# Side-chain swaps in a minibinder against a worm C-type lectin

Our target was a C-type lectin from Caenorhabditis elegans, or possibly one domain of that protein. Facing it was a minibinder of 69 residues.

Target sequence: MYFKMYFSMFMTLCLFGHVEAKCLANTPPQETTSSSAGGCMETYTPECGNLTSLFDYEFLTLLTSEQDGCTVFSCPRGLRPLVHASFENTELPKPTDIIQDTFIIVARYSWGQVEDMLSQFGIECDGDKWKVTKYLLGIHYATPDKEFRNLGRDGSYDGMKTEVMQMTCSTAHLPGD

Starting binder: MTEEEFKVILEYIEENLETLPTVEIGGEEYYVAPPFPFPNFLGALVVKKVNGELEAYYAVLPKEKIKKR

Modelled complex:
Amino acid sequence: MYFKMYFSMFMTLCLFGHVEAKCLANTPPQETTSSSAGGCMETYTPECGNLTSLFDYEFLTLLTSEQDGCTVFSCPRGLRPLVHASFENTELPKPTDIIQDTFIIVARYSWGQVEDMLSQFGIECDGDKWKVTKYLLGIHYATPDKEFRNLGRDGSYDGMKTEVMQMTCSTAHLPGD
Amino acid sequence: MTEEEFKVILEYIEENLETLPTVEIGGEEYYVAPPFPFPNFLGALVVKKVNGELEAYYAVLPKEKIKKR
């Protein structure tokens, strides 16, 4: 077993942990990629099937809410969206220093605003697979030293497609993140 | 990451502590926050209470060491 420890010099008291319930937070309207009326981002197509079958619920409570008549999936406050993927099923170049073919794609932590996790990854159905097309924070993969390396934060991967193996929300705090 | 942001993460962990799996490291039990799984190991924050406060550490763990709840 190999691990790194970051000792926090700020001891955190157990604060009042009640969060205002799912989805009643006042959300500033941002009309970036919000779907048109009747044009919500689809989570089912005959070709790709049901996107939600790729969600990992083991460690997570996924939040749902409504924006402009569309269902929005998001992570609870304090978590970040994460896609699990493989270098065998991606247009991204495979690094030479991987310990395994799997890698992760993360998005911004939810700090109190509902953030649409599908739009952060640019999820789309391509052929018969759901794909990531946006890499806001790049990708992370494991090296032989059991460390995570970050690539593509500069936007160089945007537009390249990666098959989604699994989606989740995580507290994964990556070194150098 | 700011101190305020990290406190939000710990708030989530504390609110959900009773449902988190655990791992033993160096003879001490830690709760395992929602991880990012790989086929052979997990990367996760691991958390224990010290004097009524949560301390969090980043760990890379073999999956078989996780005790489910």

The site on the target combined strand residues, including L82, H84, I104 and F148, with loops bearing F59, R77, W111 and T171. Every structure and outcome here came from computation, with nothing measured at the bench.

Each trial made one or two swaps in the best binder so far, which we will call the reference. We began with a design that could not be placed confidently on the target.

## Trial 1: A33R and Y57R

The first trial put arginine at two binder positions, A33R in a loop and Y57R in strand 5, and it ranked worse. Neither design had a reliable pose, so there were no contacts to explain the drop. The starting design remained the reference.

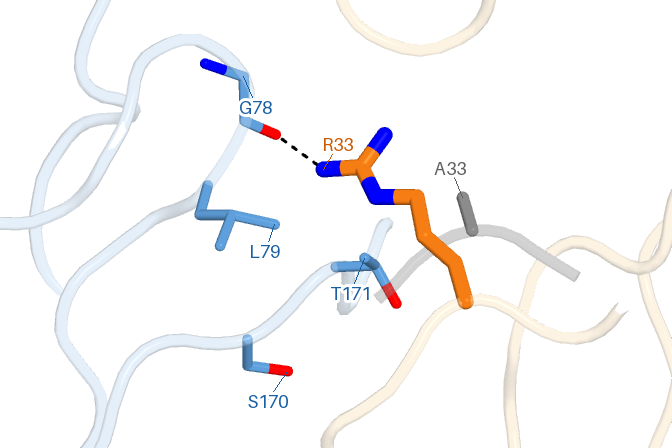
A33R near target G78, L79, S170 and T171, with the old side chain in gray, the new one in orange and target residues in blue. Only one of the repeated predictions is pictured each time, with dashes for its possible hydrogen bonds; some don't hold up in repeat predictions, and the text doesn't count them.

## Trial 2: P34L and L61M

Next came P34L in the same loop and L61M in strand 5, and predicted binding was reduced. Replacing proline frees the backbone, but with the pose still uncertain, we could not tell whether that mattered. Both swaps were dropped.

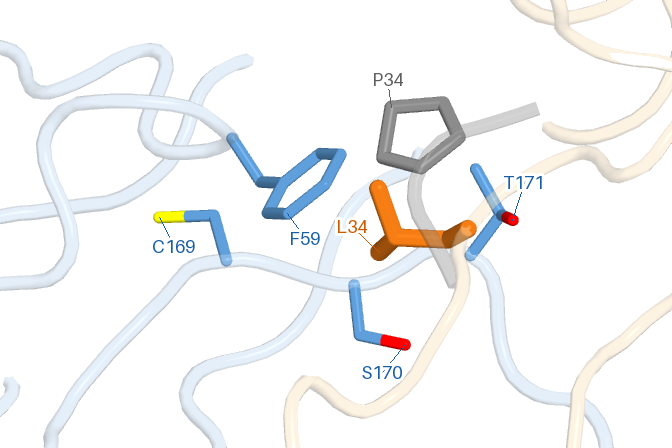
P34L beside target F59, C169, S170 and T171.

## Trial 3: P37Q and P39L

With P37Q in strand 3 and P39L in the following loop, the design was predicted to bind more tightly. For the first time, it had a confident pose. Binder Q37 lay against target H84 and binder L39 against target Q100, each hydrogen bonding to its partner through its own backbone.

Proline has no amide hydrogen and restricts backbone angles, so removing one or both may have let this segment fit. The trial could not divide the credit, and both swaps entered the reference.

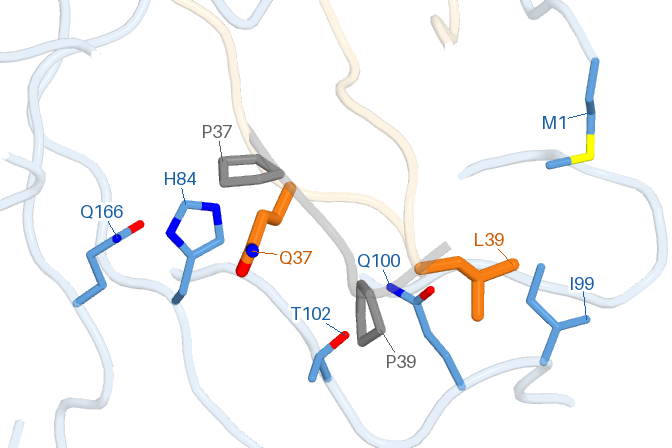
P37Q and P39L with target H84, I99, Q100 and T102.

## Trial 4: V8I and F36W

V8I in helix 1, together with F36W in strand 3, raised predicted affinity again. Binder I8 rested on target R77 and W111, as the valine had. Binder W36 kept the phenylalanine's contacts with target I104, F148 and A172, but lost L82, and the pose shifted.

Both side chains grew while staying largely nonpolar, so one or both perhaps covered these surfaces more fully. We carried the pair forward.

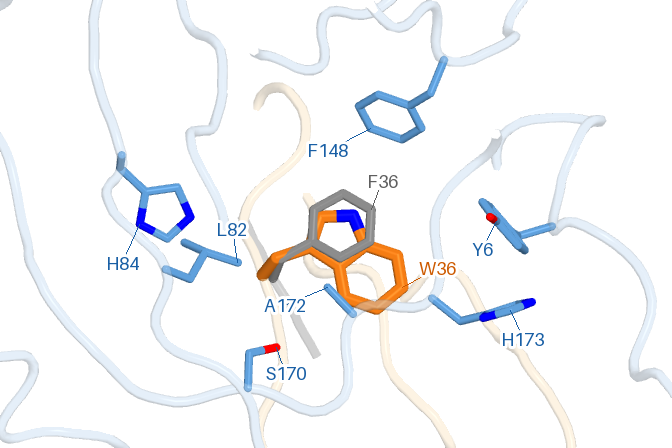
F36W among target L82, H84, F148 and A172.

## Trial 5: W36K

Changing the same strand position alone, W36K, gave a design that ranked far worse. The tryptophan had sat against target I104, F148 and A172, whereas with lysine no dependable pose emerged. That nonpolar patch had accepted two aromatic residues, and a flexible, charged chain was presumably a poor match for it. W36 stayed.

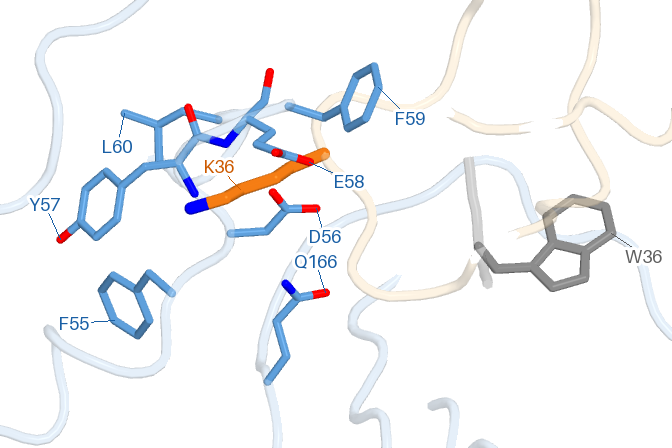
W36K laid onto the earlier design's pose, with target F55, Y57, E58 and F59.

## Trial 6: K68H

In the loop at the binder's C-terminus, K68H improved predicted binding. The lysine had touched target F59 and hydrogen bonded to the backbone of target E58. In a shifted pose, the histidine hydrogen bonded to E58 and packed against both residues.

An imidazole ring offers a flat face as well as polar nitrogens, which plausibly suited a glutamate next to a phenylalanine. This single swap gave us the new reference.

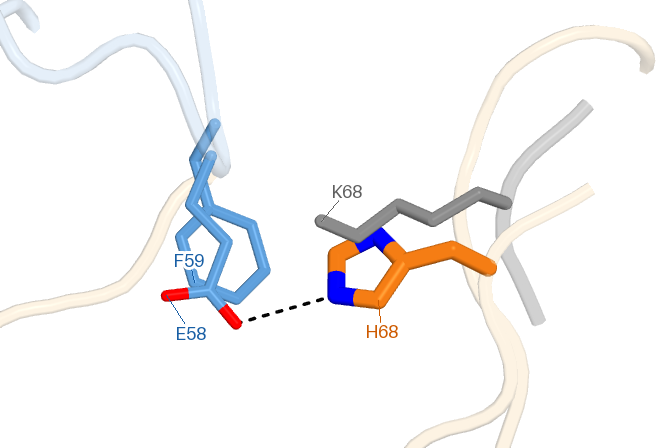
K68H next to target E58 and F59.

## Trial 7: F6M and P21A

F6M in helix 1 and P21A in a loop left predicted binding essentially unchanged. Binder position 6 made no lasting contact with either side chain. Binder P21 had leaned on target F59, which the alanine only grazed as the pose moved. That contact seemed dispensable, although the two swaps might have offset each other. Neither was kept.

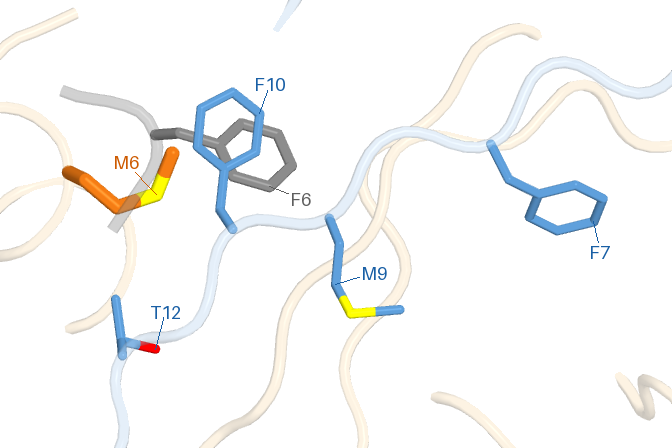
F6M with target F7, M9, F10 and T12.

## Trial 8: P34A

The loop swap P34A was expected to make a much weaker binder. Binder P34 had packed against target T61 and L79, while its backbone hydrogen bonded to target S170 and T171, including a main-chain pairing with T171. With alanine, the model lost confidence in the pose.

The ring probably did two jobs, providing nonpolar contact and holding the backbone in position for those bonds. Leucine had also ranked worse here, though in a paired swap. The reference kept its proline.

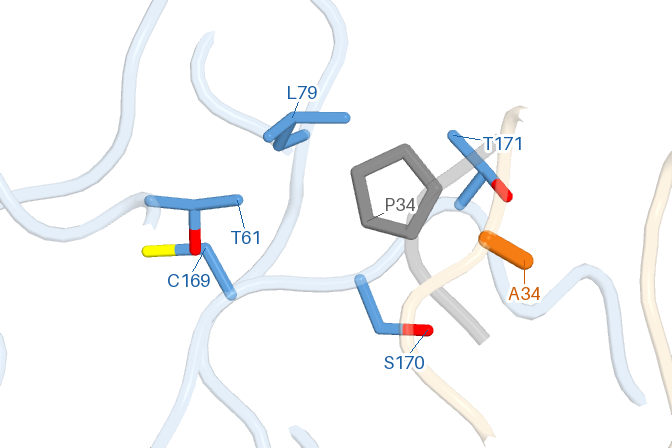
P34A overlaid on the earlier design's pose, near target T61, L79, S170 and T171.

## Trial 9: A33G and Q37P

A33G in the loop, combined with Q37P in strand 3, ranked better. Binder A33 had packed on target T171, which the glycine scarcely reached. The restored P37 gave up glutamine's backbone hydrogen bond to target H84, but nestled against L82, H84 and I104. As the pose adjusted, binder P34 gained packing on target S170 and binder F38 lost target A142.

Broader packing by proline may have outweighed the lost bond, or glycine may have eased the loop's fit. Either way, a confident pose had not required glutamine at 37. Both swaps joined the reference.

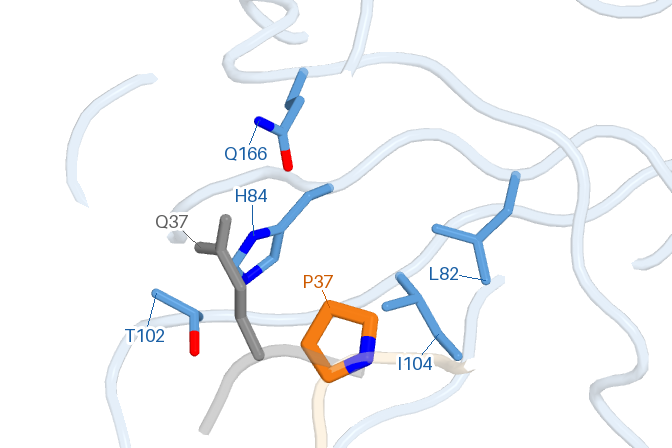
Q37P facing target L82, H84 and I104.

## Trial 10: E5Y and Y57W

For E5Y in helix 1 with Y57W in strand 5, predicted affinity was far lower. Binder Y5 kept the glutamate's contact with target W111 and added Y109. Binder W57 reached target Y6, where the tyrosine had had no steady partner.

Why would new contacts accompany such a loss? The pose moved, separating binder M1 from target Y109 and binder I9 from target W111. The larger rings may have gained their contacts by unseating the helix. Both were discarded.

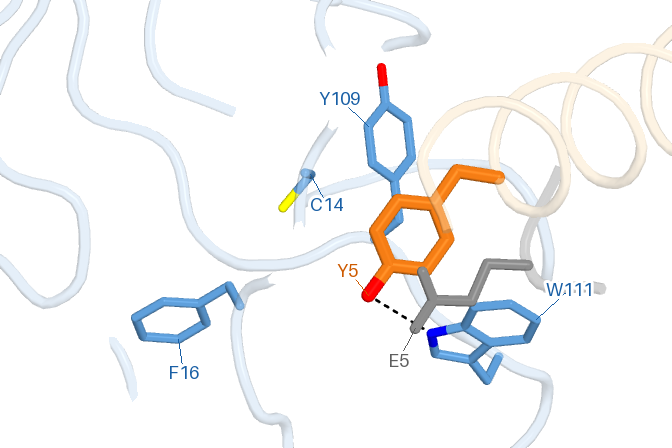
E5Y with target C14, F16, Y109 and W111.

## Trial 11: F41Y

F41Y, in strand 4, ranked about level with the reference. The pose shifted, but neither ring touched the target consistently, so the added hydroxyl apparently had little to offer. F41 remained.

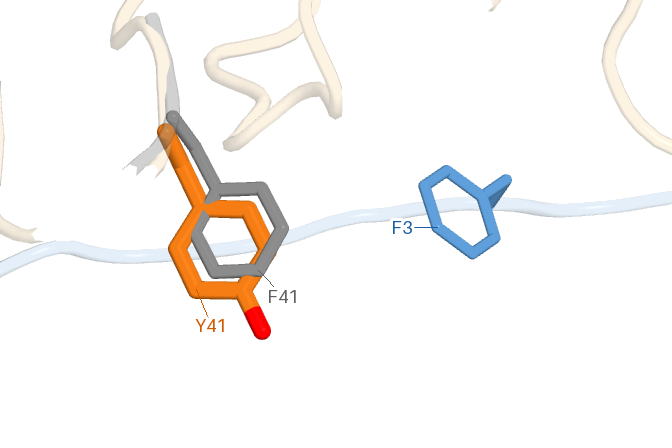
F41Y and target F3.

## Trial 12: I8E

Back in helix 1, I8E sharply reduced predicted binding. The isoleucine had packed against target R77 and W111, and the glutamate variant could not be placed with confidence. A nearby arginine might seem to invite an acid, but valine and isoleucine had both fitted here, suggesting that nonpolar packing mattered more. We kept I8.

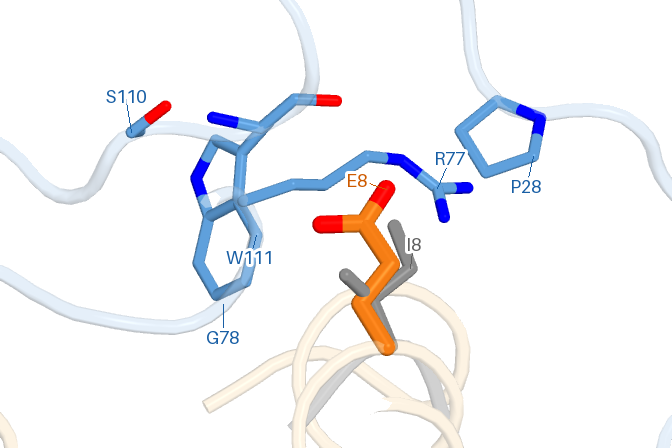
I8E superimposed on the earlier design's pose, near target R77, G78 and W111.

## Trial 13: M1V and E4N

M1V at the N-terminus and E4N in helix 1 made no real difference to predicted affinity. Binder V1 retained methionine's contacts with target Y109 and H173 and, in a shifted pose, added a main-chain hydrogen bond with target D177. Position 4 had no steady contact before or after. A bond between two chain ends may have been too floppy to help, and the reference stood.

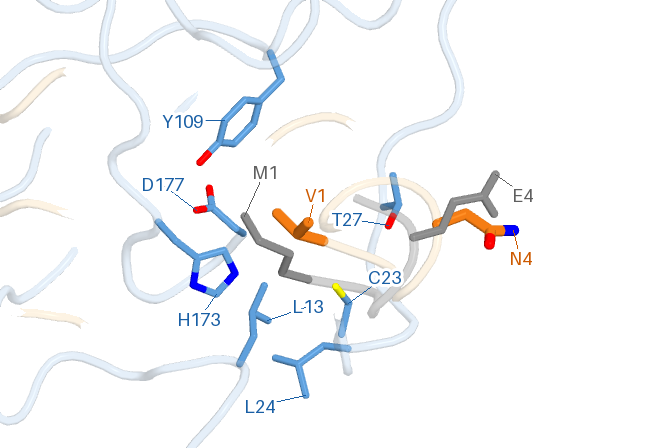
M1V and E4N with target Y109, H173 and D177.

## Trial 14: A59W

With A59W in strand 5, the design was predicted to bind much more weakly. Binder A59 had already been in contact with target Y2, and the tryptophan variant had no reliable pose. Most likely there was too little room for an indole, so the alanine stayed.

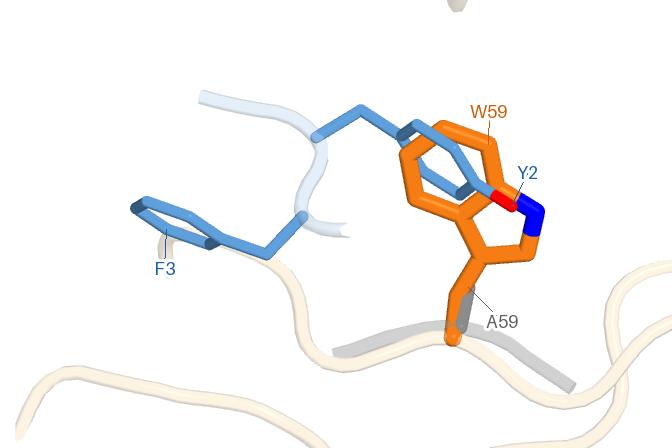
A59W laid over the earlier design's pose, beside target Y2 and F3.

## Trial 15: I8G and L39I

I8G in helix 1, paired with L39I in a loop, ranked far worse. Binder I8 had covered target R77 and W111, and the backbone of L39 had bonded to target Q100. The variant's placement was uncertain.

Glycine removes the side chain and tends to destabilize helices, while isoleucine's branch near the backbone could have disturbed the loop. Either might have been responsible, and neither was adopted.

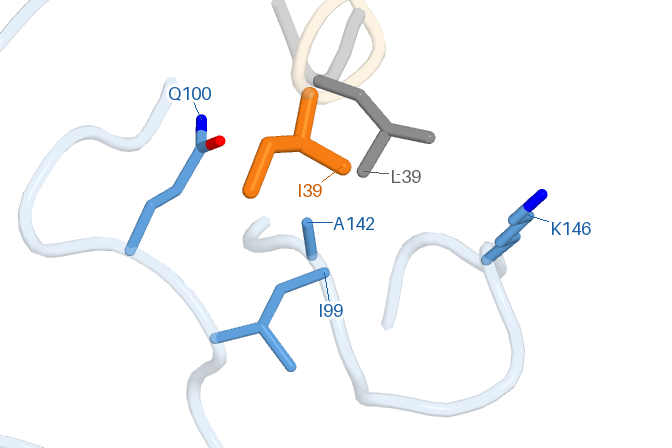
L39I with target I99, Q100, A142 and K146.

## The final design and what the target favored

The best design came from trial 9 and ranked far better than the start, with a confidently predicted interface. It carried V8I, A33G, F36W, P39L and K68H, with position 37 back at proline.

Final binder: MTEEEFKIILEYIEENLETLPTVEIGGEEYYVGPPWPFLNFLGALVVKKVNGELEAYYAVLPKEKIKHR

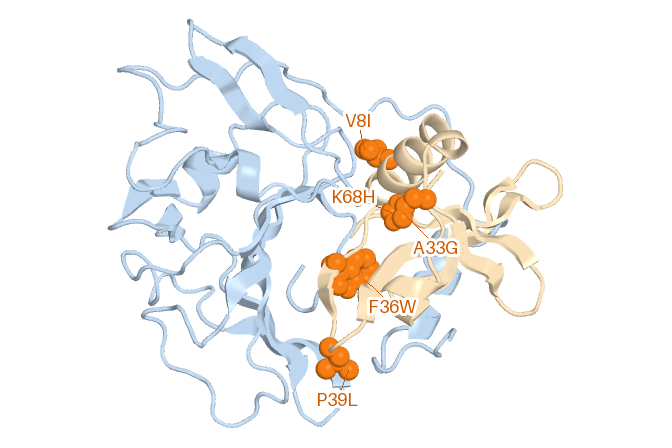
The whole final complex, with the target in pale blue, the binder in pale orange and side chains that differ from the start as orange spheres.

So what did this target want? The predictions favored a closely fitted central segment: binder P34 against target T61, L79, S170 and T171, an aromatic residue at 36 by target F148 and A172, and P37 on target L82, H84 and I104. Binder F38 and the backbone of L39 extended that surface. G33, P37 and L39 were only tested in pairs, so their individual worth remained uncertain.

On the helix, the predictions favored a branched, nonpolar residue at 8 against target R77 and W111. Binder I9 and Y12 packed nearby, and E11 formed a salt bridge with target R77, though those three were never varied. Near the C-terminus, histidine at 68 was preferred over lysine beside target E58 and F59.

Finally, the predictions argued against lysine at 36, glutamate at 8, removing the proline at 34, a bulky residue at 59, and enlarging 5 and 57 together. New contacts were not enough on their own, and the favored designs kept the central segment and the helix seated.